Scientist: The target is the SSB domain of single-stranded DNA-binding protein from Fusobacterium nucleatum subsp. nucleatum.

Target sequence: MNLVVLNGRLTRDPELKFGQSGKAYSRFSIAVDRPFQSSSDKNSQTADFINCVAFGKTAEFIGEYFRKGRKILLNGRLQMSQYESEGKKITTYVVIADSVEFGE

Starting minibinder: SKSAREYIDEAYRLMESLRRGSEPRRILAADALVLVFMLINARKAGDRDTIELIAEEARELGRMARNA

Predicted complex (target, then binder):
């Protein structure tokens, strides 16, 4: 099972792009509040910023209805990709949003 | 026109440069890493149209980074 559920707010307006086939993708970032803050570290981050991608109709929905500061509830998956260049292996992880709803 | 591998290498170098910088640049580094992810997958799919779109986003990000 690979399941990610996030409830947060868009940090900026989402990017929305359409390919030649009309198929869409959207890149967006959400701020998710941490449930615990250290009182001894006044510089500690209070939220996590999670970069996400959506495709197809989900991407179109995000681009049409979501803007900076809007609450979003998403479920998706954590996807890994690897690429080897000049003898070094690049590994990336991104949340793929499979469905989204308005959050509270 | 550039190959998908050249676009991946360029985006990755941009990401590495940005993540060594100040907080505004590190925020852009996170965006650059997502673009690397998307280029890798578009290359696997042979999706040249998507590769070109992401390459344009990477150029825009590079311009933002010079001002950050």
């Amino acid at each position: 099972m690979n399941l990610v559920v996030l409830n947060g707010r868009l940090t900026r307006d989402p990017e929305l792009k359409f390919g030649q086939s009309g198929k869409a993708y959207s890149r967006f970032s959400i701020a998710v509040d941490r449930p615990f803050q250290s009182s001894s570290d006044k510089n500690s981050q209070t939220a996590d910023f999670i970069n996400c991608v959506a495709f197809g109709k989900t991407a179109e929905f995000i681009g049409e209805y979501f803007r900076k500061g809007r609450k979003i509830l998403l479920n998706g998956r954590l996807q890994m990709s690897q690429y080897e260049s000049e003898g070094k292996k690049i590994t990336t992880y991104v949340v793929i949003a499979d469905s989204v709803e308005f959050g509270e | 026109s550039k190959s998908a591998r050249e676009y991946i290498d360029e985006a990755y170098r941009l990401m590495e440069s940005l993540r060594r910088g100040s907080e505004p640049r590190r925020i852009l580094a996170a965006d650059a890493l997502v673009l690397v992810f998307m280029l890798i997958n578009a290359r696997k799919a042979g999706d040249r149209d998507t590769i070109e779109l992401i390459a344009e986003e990477a150029r825009e990000l590079g311009r933002m980074a010079r001002n950050a």

Colleague: All structures and outcomes here come from computation, not from experiment.

Scientist: The first trial changes F to Y at binder position 37, whose ring lies against target Q79, S81, T92, V94 and I96. What happens?

Colleague: It is predicted to be damaging, so the start remains our reference, the best design so far. The tyrosine loses target T92, and binder N41 loses its hydrogen bond to target Q79. The added hydroxyl probably fits this partly hydrophobic patch poorly.

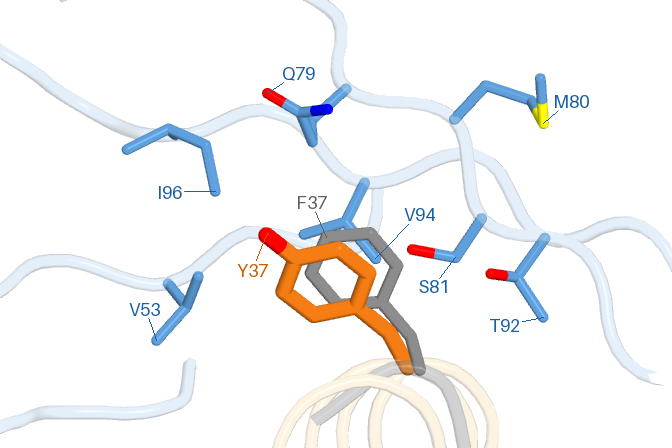
F to Y at position 37 near target Q79, S81, V94 and I96, with the old side chain gray, the new orange and target residues blue. Dashes in these pictures mark polar contacts in a single prediction; the text counts only contacts that most of the models share.

Scientist: Next come R to M at position 5, D to T at 31, V to Y at 36 and E to T at 57. Binder R5 touches target Y83, V36 grazes target I90 and T92, and both acids form salt bridges with target R27.

Colleague: That design is far less likely to bind, by the model, and has no reliable placement. Removing both partners of a positively charged arginine may be responsible, though no mutation is isolated.

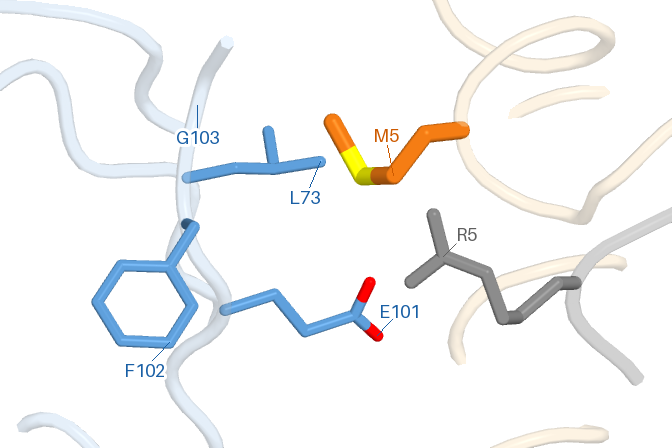
R to M at position 5, with the reference superimposed on the new pose near target L73, E101 and F102.

Scientist: What about D to W at position 31, V to K at 34, L to W at 35 and D to S at 49? The first three all contact target R27, while binder D49 meets target G19 and Q20.

Colleague: The set is predicted to be severely damaging, leaving the pose uncertain. Plausibly, a lysine and two bulky rings repel and crowd target R27.

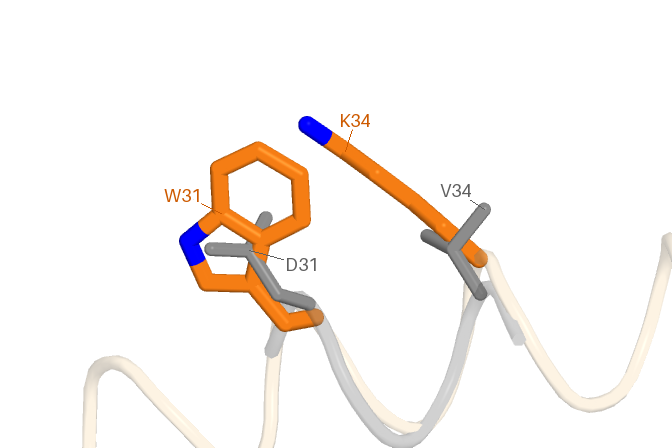
V to K at position 34 and D to W at 31, with the reference superimposed on the new pose.

Scientist: Now take L to S at position 35, D to E at 49, T to M at 50 and I to A at 54. Binder L35 touches target R27, D49 the target's Q20 loop, and the other two target Y25.

Colleague: This is less likely to bind, by the model. Binder S35 and E49 gain hydrogen bonds to target R27 and S21, respectively, but A54 hardly reaches target Y25, and binder D31 loses its bridge to target R27. Those losses may outweigh the gains.

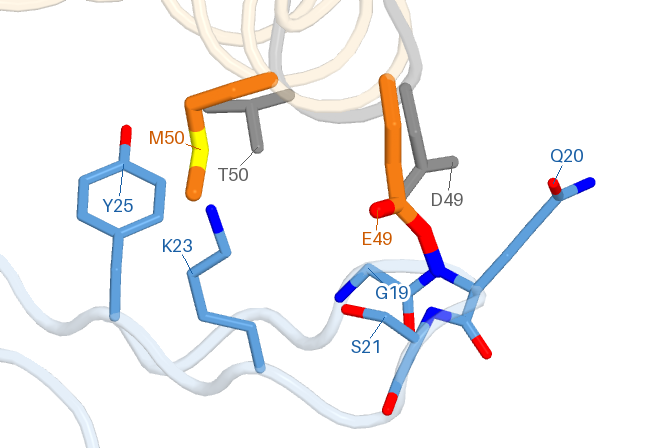
D to E at position 49 and T to M at 50, beside target Q20, S21 and Y25.

Scientist: And D to E at position 31, F to M at 37, I to V at 40 and L to E at 53? In order, the old residues meet target R12 and R27, the V94 patch, S81 through Y83, and Y25.

Colleague: Together they are predicted to be very damaging, with no dependable pose. Weakening three hydrophobic contacts at once is a likely cause.

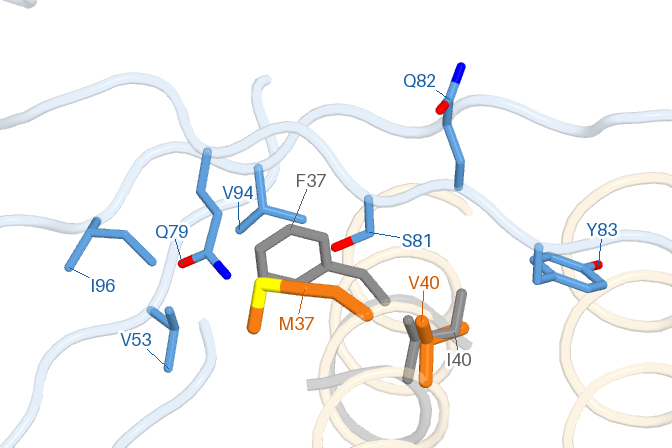
F to M at position 37 and I to V at 40, near target S81, Y83 and V94.

Scientist: Consider R to V at position 5, D to S at 9, K to Q at 44 and E to Q at 57. The originals respectively touch target Y83, hydrogen-bond to S85, graze Q82 and pair with R27.

Colleague: The variant is much less likely to bind, by the model, and cannot be placed reliably. Losing the charge facing target R27 could matter, but four charges disappear together.

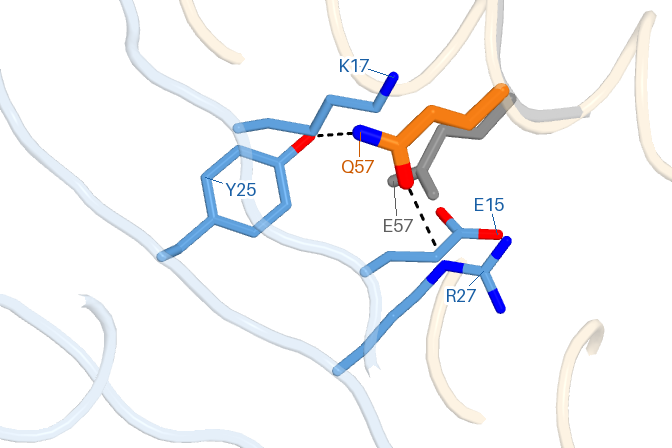
E to Q at position 57, among target E15, K17, Y25 and R27.

Scientist: What does M to Y at position 38 do alone? The methionine rests on target Y25, R27 and V53.

Colleague: It is predicted to be highly damaging, and no trustworthy pose emerges. A large, rigid ring may not fit where the flexible methionine sits.

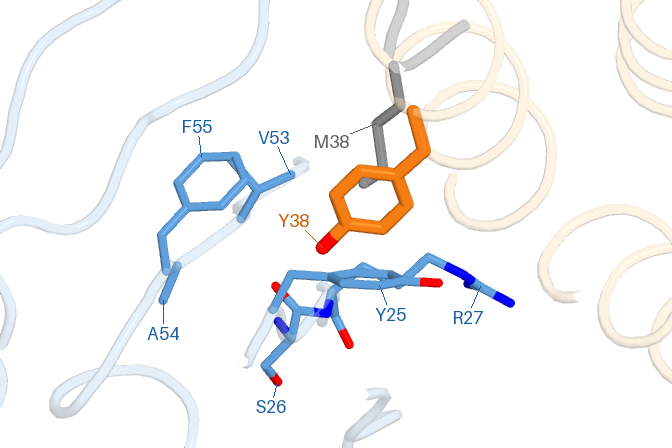
M to Y at position 38, near target Y25, R27, V53 and F55.

Scientist: How about R to W at position 43, on the binder's second helix? That arginine has no consistent target contact.

Colleague: The result is less likely to bind, by the model. Tryptophan reaches target Y83, but binder D31, I40 and N41 lose links to target R27, Q82 and Q79, respectively. Accommodating it may shift the helix.

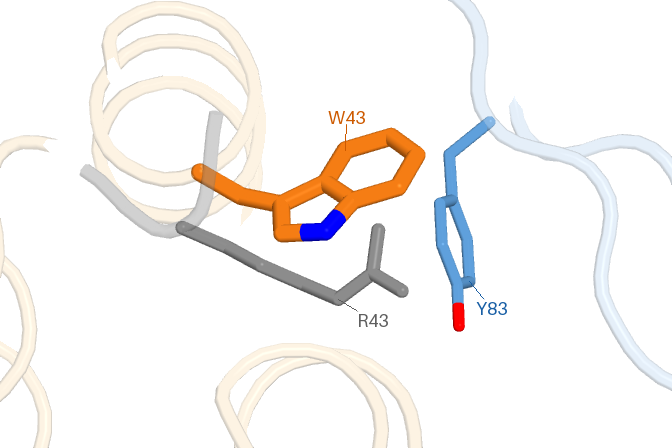
R to W at position 43, beside target Y83.

Scientist: And F to W at position 37, where phenylalanine covers the patch around target V94 and I96?

Colleague: That is predicted to be damaging. Tryptophan adds contact with target V53 and hydrogen bonds to target Q79 and S81, yet binder L53 and I54 come off target Y25. With the tyrosine result, this suggests that enlarging the ring disturbs packing elsewhere.

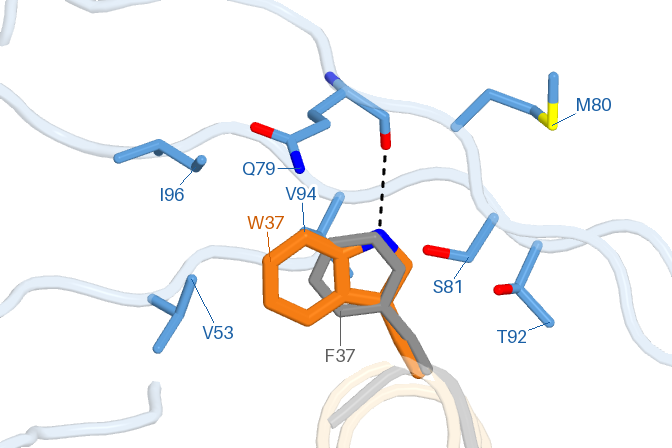
F to W at position 37, among target V53, Q79, S81 and V94.

Scientist: Next is E to D at position 57, on the third helix. The glutamate touches target K17, hydrogen-bonds to target Y25 and pairs with target R27, close to target E15.

Colleague: This design is far more likely to bind, by the model, and becomes the reference. Aspartate keeps all three partners but is no longer near target E15. Being one carbon shorter, it probably preserves the attraction while easing repulsion between acids.

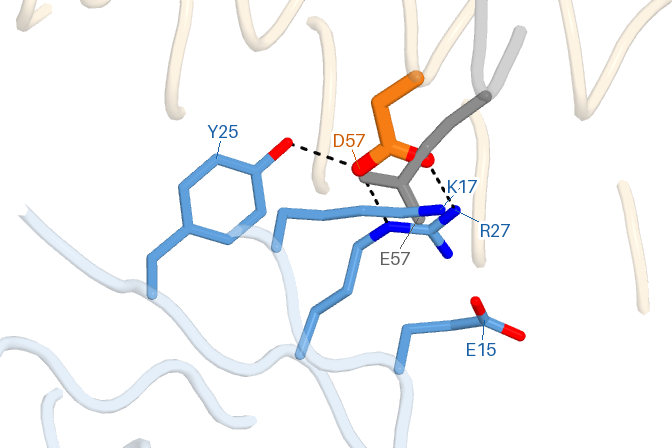
E to D at position 57, among target E15, K17, Y25 and R27.

Scientist: From there, what about L to E at position 53? The leucine now lies against target K17, F18, G19 and Y25.

Colleague: It is predicted to be strongly damaging, with no credible pose. Despite the nearby lysine, partly burying a charge in place of hydrophobic packing is probably costly.

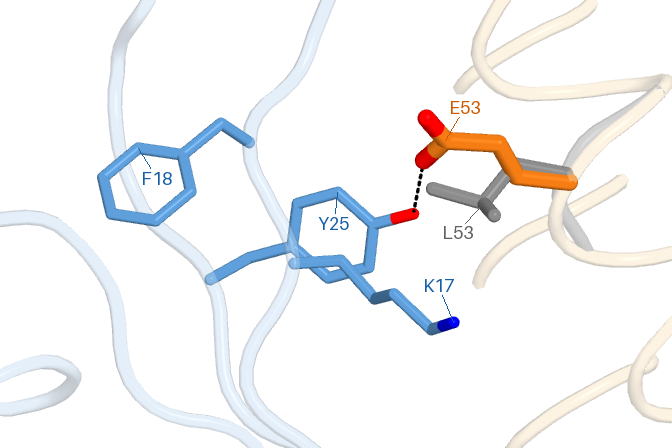
L to E at position 53, with the reference superimposed on the new pose near target K17, F18 and Y25.

Scientist: Then R to L at position 5, on the first helix? Arginine rests on target Y83 and hydrogen-bonds to it and to the target's E84 backbone.

Colleague: The mutation is predicted to be tolerated, and the reference stays. Leucine still lies on target Y83, so those hydrogen bonds seem dispensable.

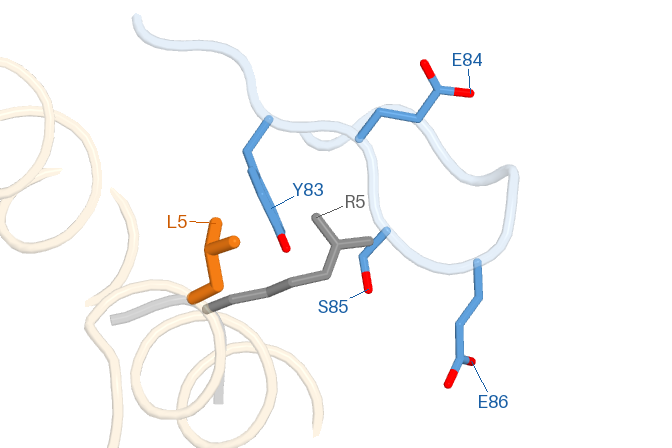
R to L at position 5, near target Y83 and E84.

Scientist: Take E to Q at position 6, I to A at 27, L to G at 33 and M to L at 38. Binder E6 has no regular partner, I27 touches target R12, L33 target T92, and M38 target Y25, V53 and F55.

Colleague: This is about as likely to bind, by the model, and is not carried forward. Contacts at binder positions 27 and 33 fade, while L38 keeps methionine's partners and adds target R27. Leucine appears to suit that space, though gains and losses could be cancelling.

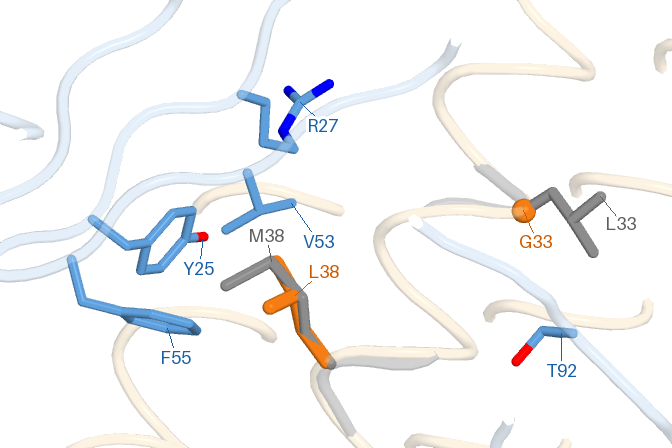
M to L at position 38 and L to G at 33, near target Y25, V53, F55 and T92.

Scientist: What about E to Q at position 60, where glutamate forms a salt bridge with target K17?

Colleague: It is predicted to be neutral, leaving the reference unchanged. Glutamine hydrogen-bonds to the same lysine, apparently an adequate substitute.

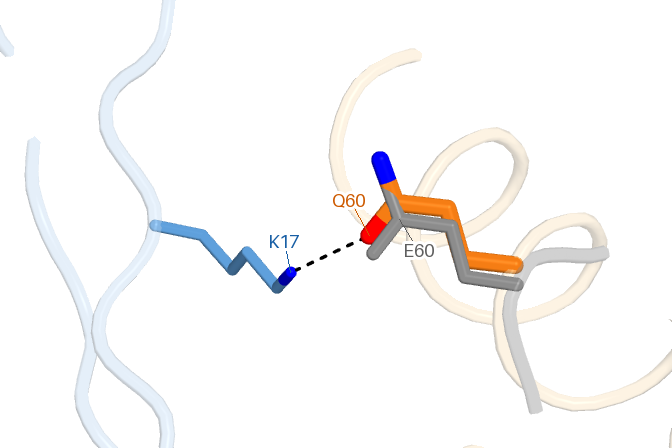
E to Q at position 60, beside target K17.

Scientist: And R to I at position 5, replacing the arginine that meets target Y83 and E84?

Colleague: That is predicted to be tolerated, without displacing the reference. Isoleucine only brushes target Y83, suggesting that even close packing here contributes little.

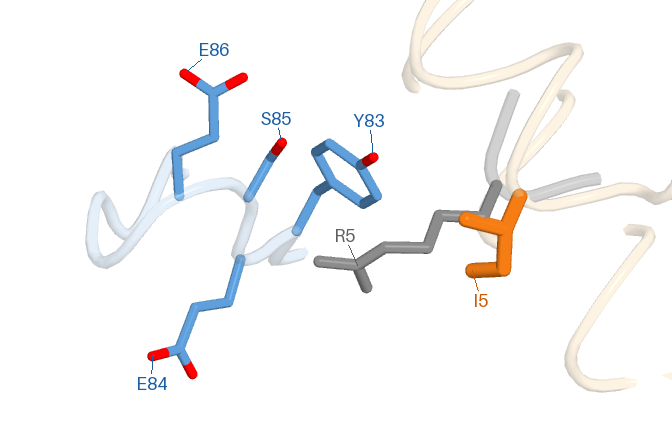
R to I at position 5, near target Y83, E84 and S85.

Scientist: Now A to G at position 30, where alanine just grazes target N51.

Colleague: It is predicted to be slightly advantageous and joins D57 in the reference. Glycine grazes the same residue. Binder M38 gains contact with target R27, while binder I27 and N41 lose links to target R12 and Q79. These contacts do not clearly explain the gain.

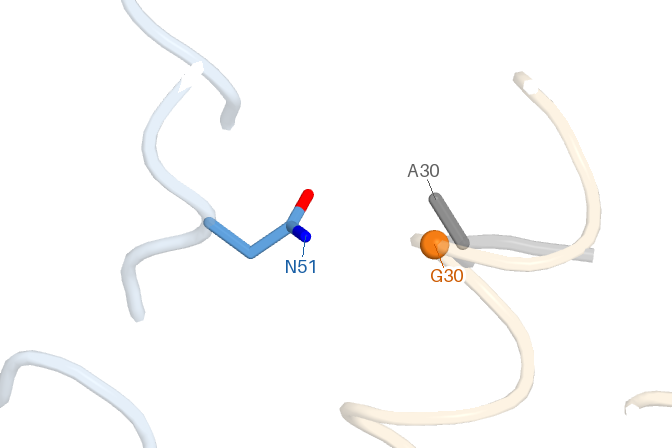
A to G at position 30, beside target N51.

Scientist: How does R to V at position 43 fare? In this reference, the arginine leans on target Y83.

Colleague: It is probably less likely to bind, by the model, so the arginine stays. Valine makes no lasting target contact, perhaps being too short, and binder R5 and D9 lose hydrogen bonds to target Y83 and S85.

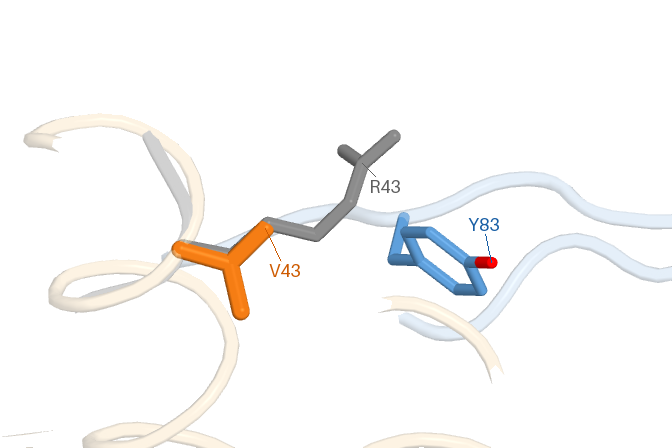
R to V at position 43, near target Y83.

Scientist: What of I to A at position 27 alone? The isoleucine now scarcely reaches target R12.

Colleague: It is predicted to be tolerated, and the reference holds. The alanine's backbone hydrogen-bonds to target R12, so a large side chain seems unnecessary.

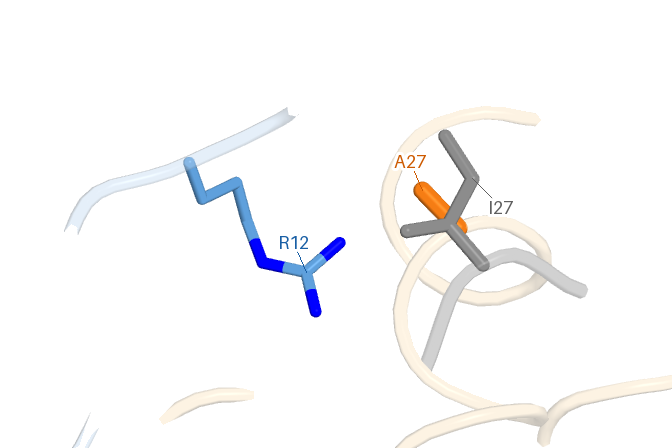
I to A at position 27, beside target R12.

Scientist: Consider L to Y at position 28, M to L at 38, I to A at 54 and M to K at 64. Binder L28 brushes target R12, M38 contacts target Y25, R27, V53 and F55, I54 touches target Y25, and binder M64 has no stable partner.

Colleague: The combination is slightly more likely to bind, by the model, and becomes the reference. Binder K64 forms a salt bridge with target E15, and L38 keeps target Y25, V53 and F55. Binder Y28 and A54 make only glancing contacts. The new charge pair may help, but no single mutation can take the credit.

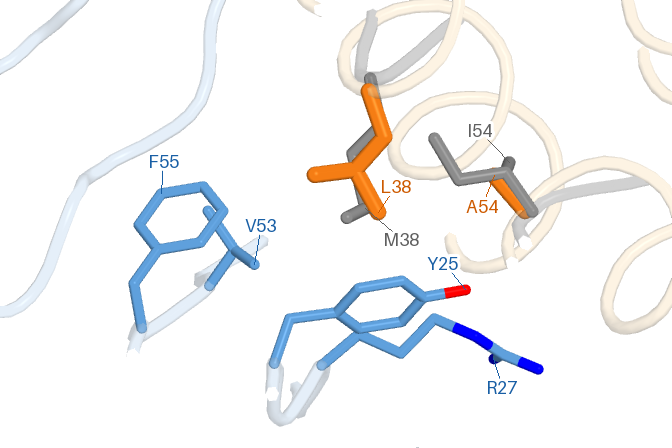
M to L at position 38 and I to A at 54, near target Y25, R27, V53 and F55.

Scientist: Which design is best overall?

Colleague: That one, which is far more likely to bind than the start, by the model. It carries Y28, G30, L38, A54, D57 and K64.

Final sequence: SKSAREYIDEAYRLMESLRRGSEPRRIYAGDALVLVFLLINARKAGDRDTIELAAEDARELGRKARNA

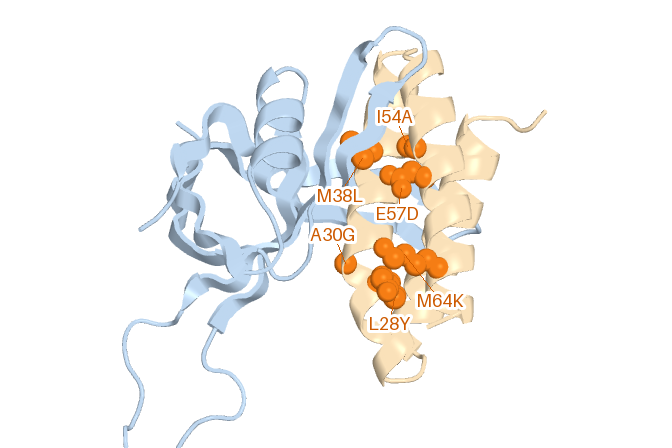
The whole final complex, with the target pale blue, the binder pale orange and side chains that differ from the start as orange spheres.

Scientist: So what does this target want from a binder?

Colleague: The predictions favor well-sized hydrophobic side chains against its strands: phenylalanine at binder position 37 over target V94 and I96, leucine or methionine at 38 by target V53 and F55, and leucine at 53 against target Y25. Binder V34, I40 and the hydrogen-bonding N41 extend that face, though none is varied alone.

They also favor matched charges. Binder D31 pairs with target R12 and R27, and the short acid D57, the clearest single gain, reaches target R27 while avoiding target E15. A lysine at binder position 64 may make use of that same E15. Binder positions 5, 27 and 60 look permissive.

The predictions argue against larger aromatics at binder positions 37 and 38, tryptophan at 43, an acid at 53 and, less certainly, removing the acids that face target R27.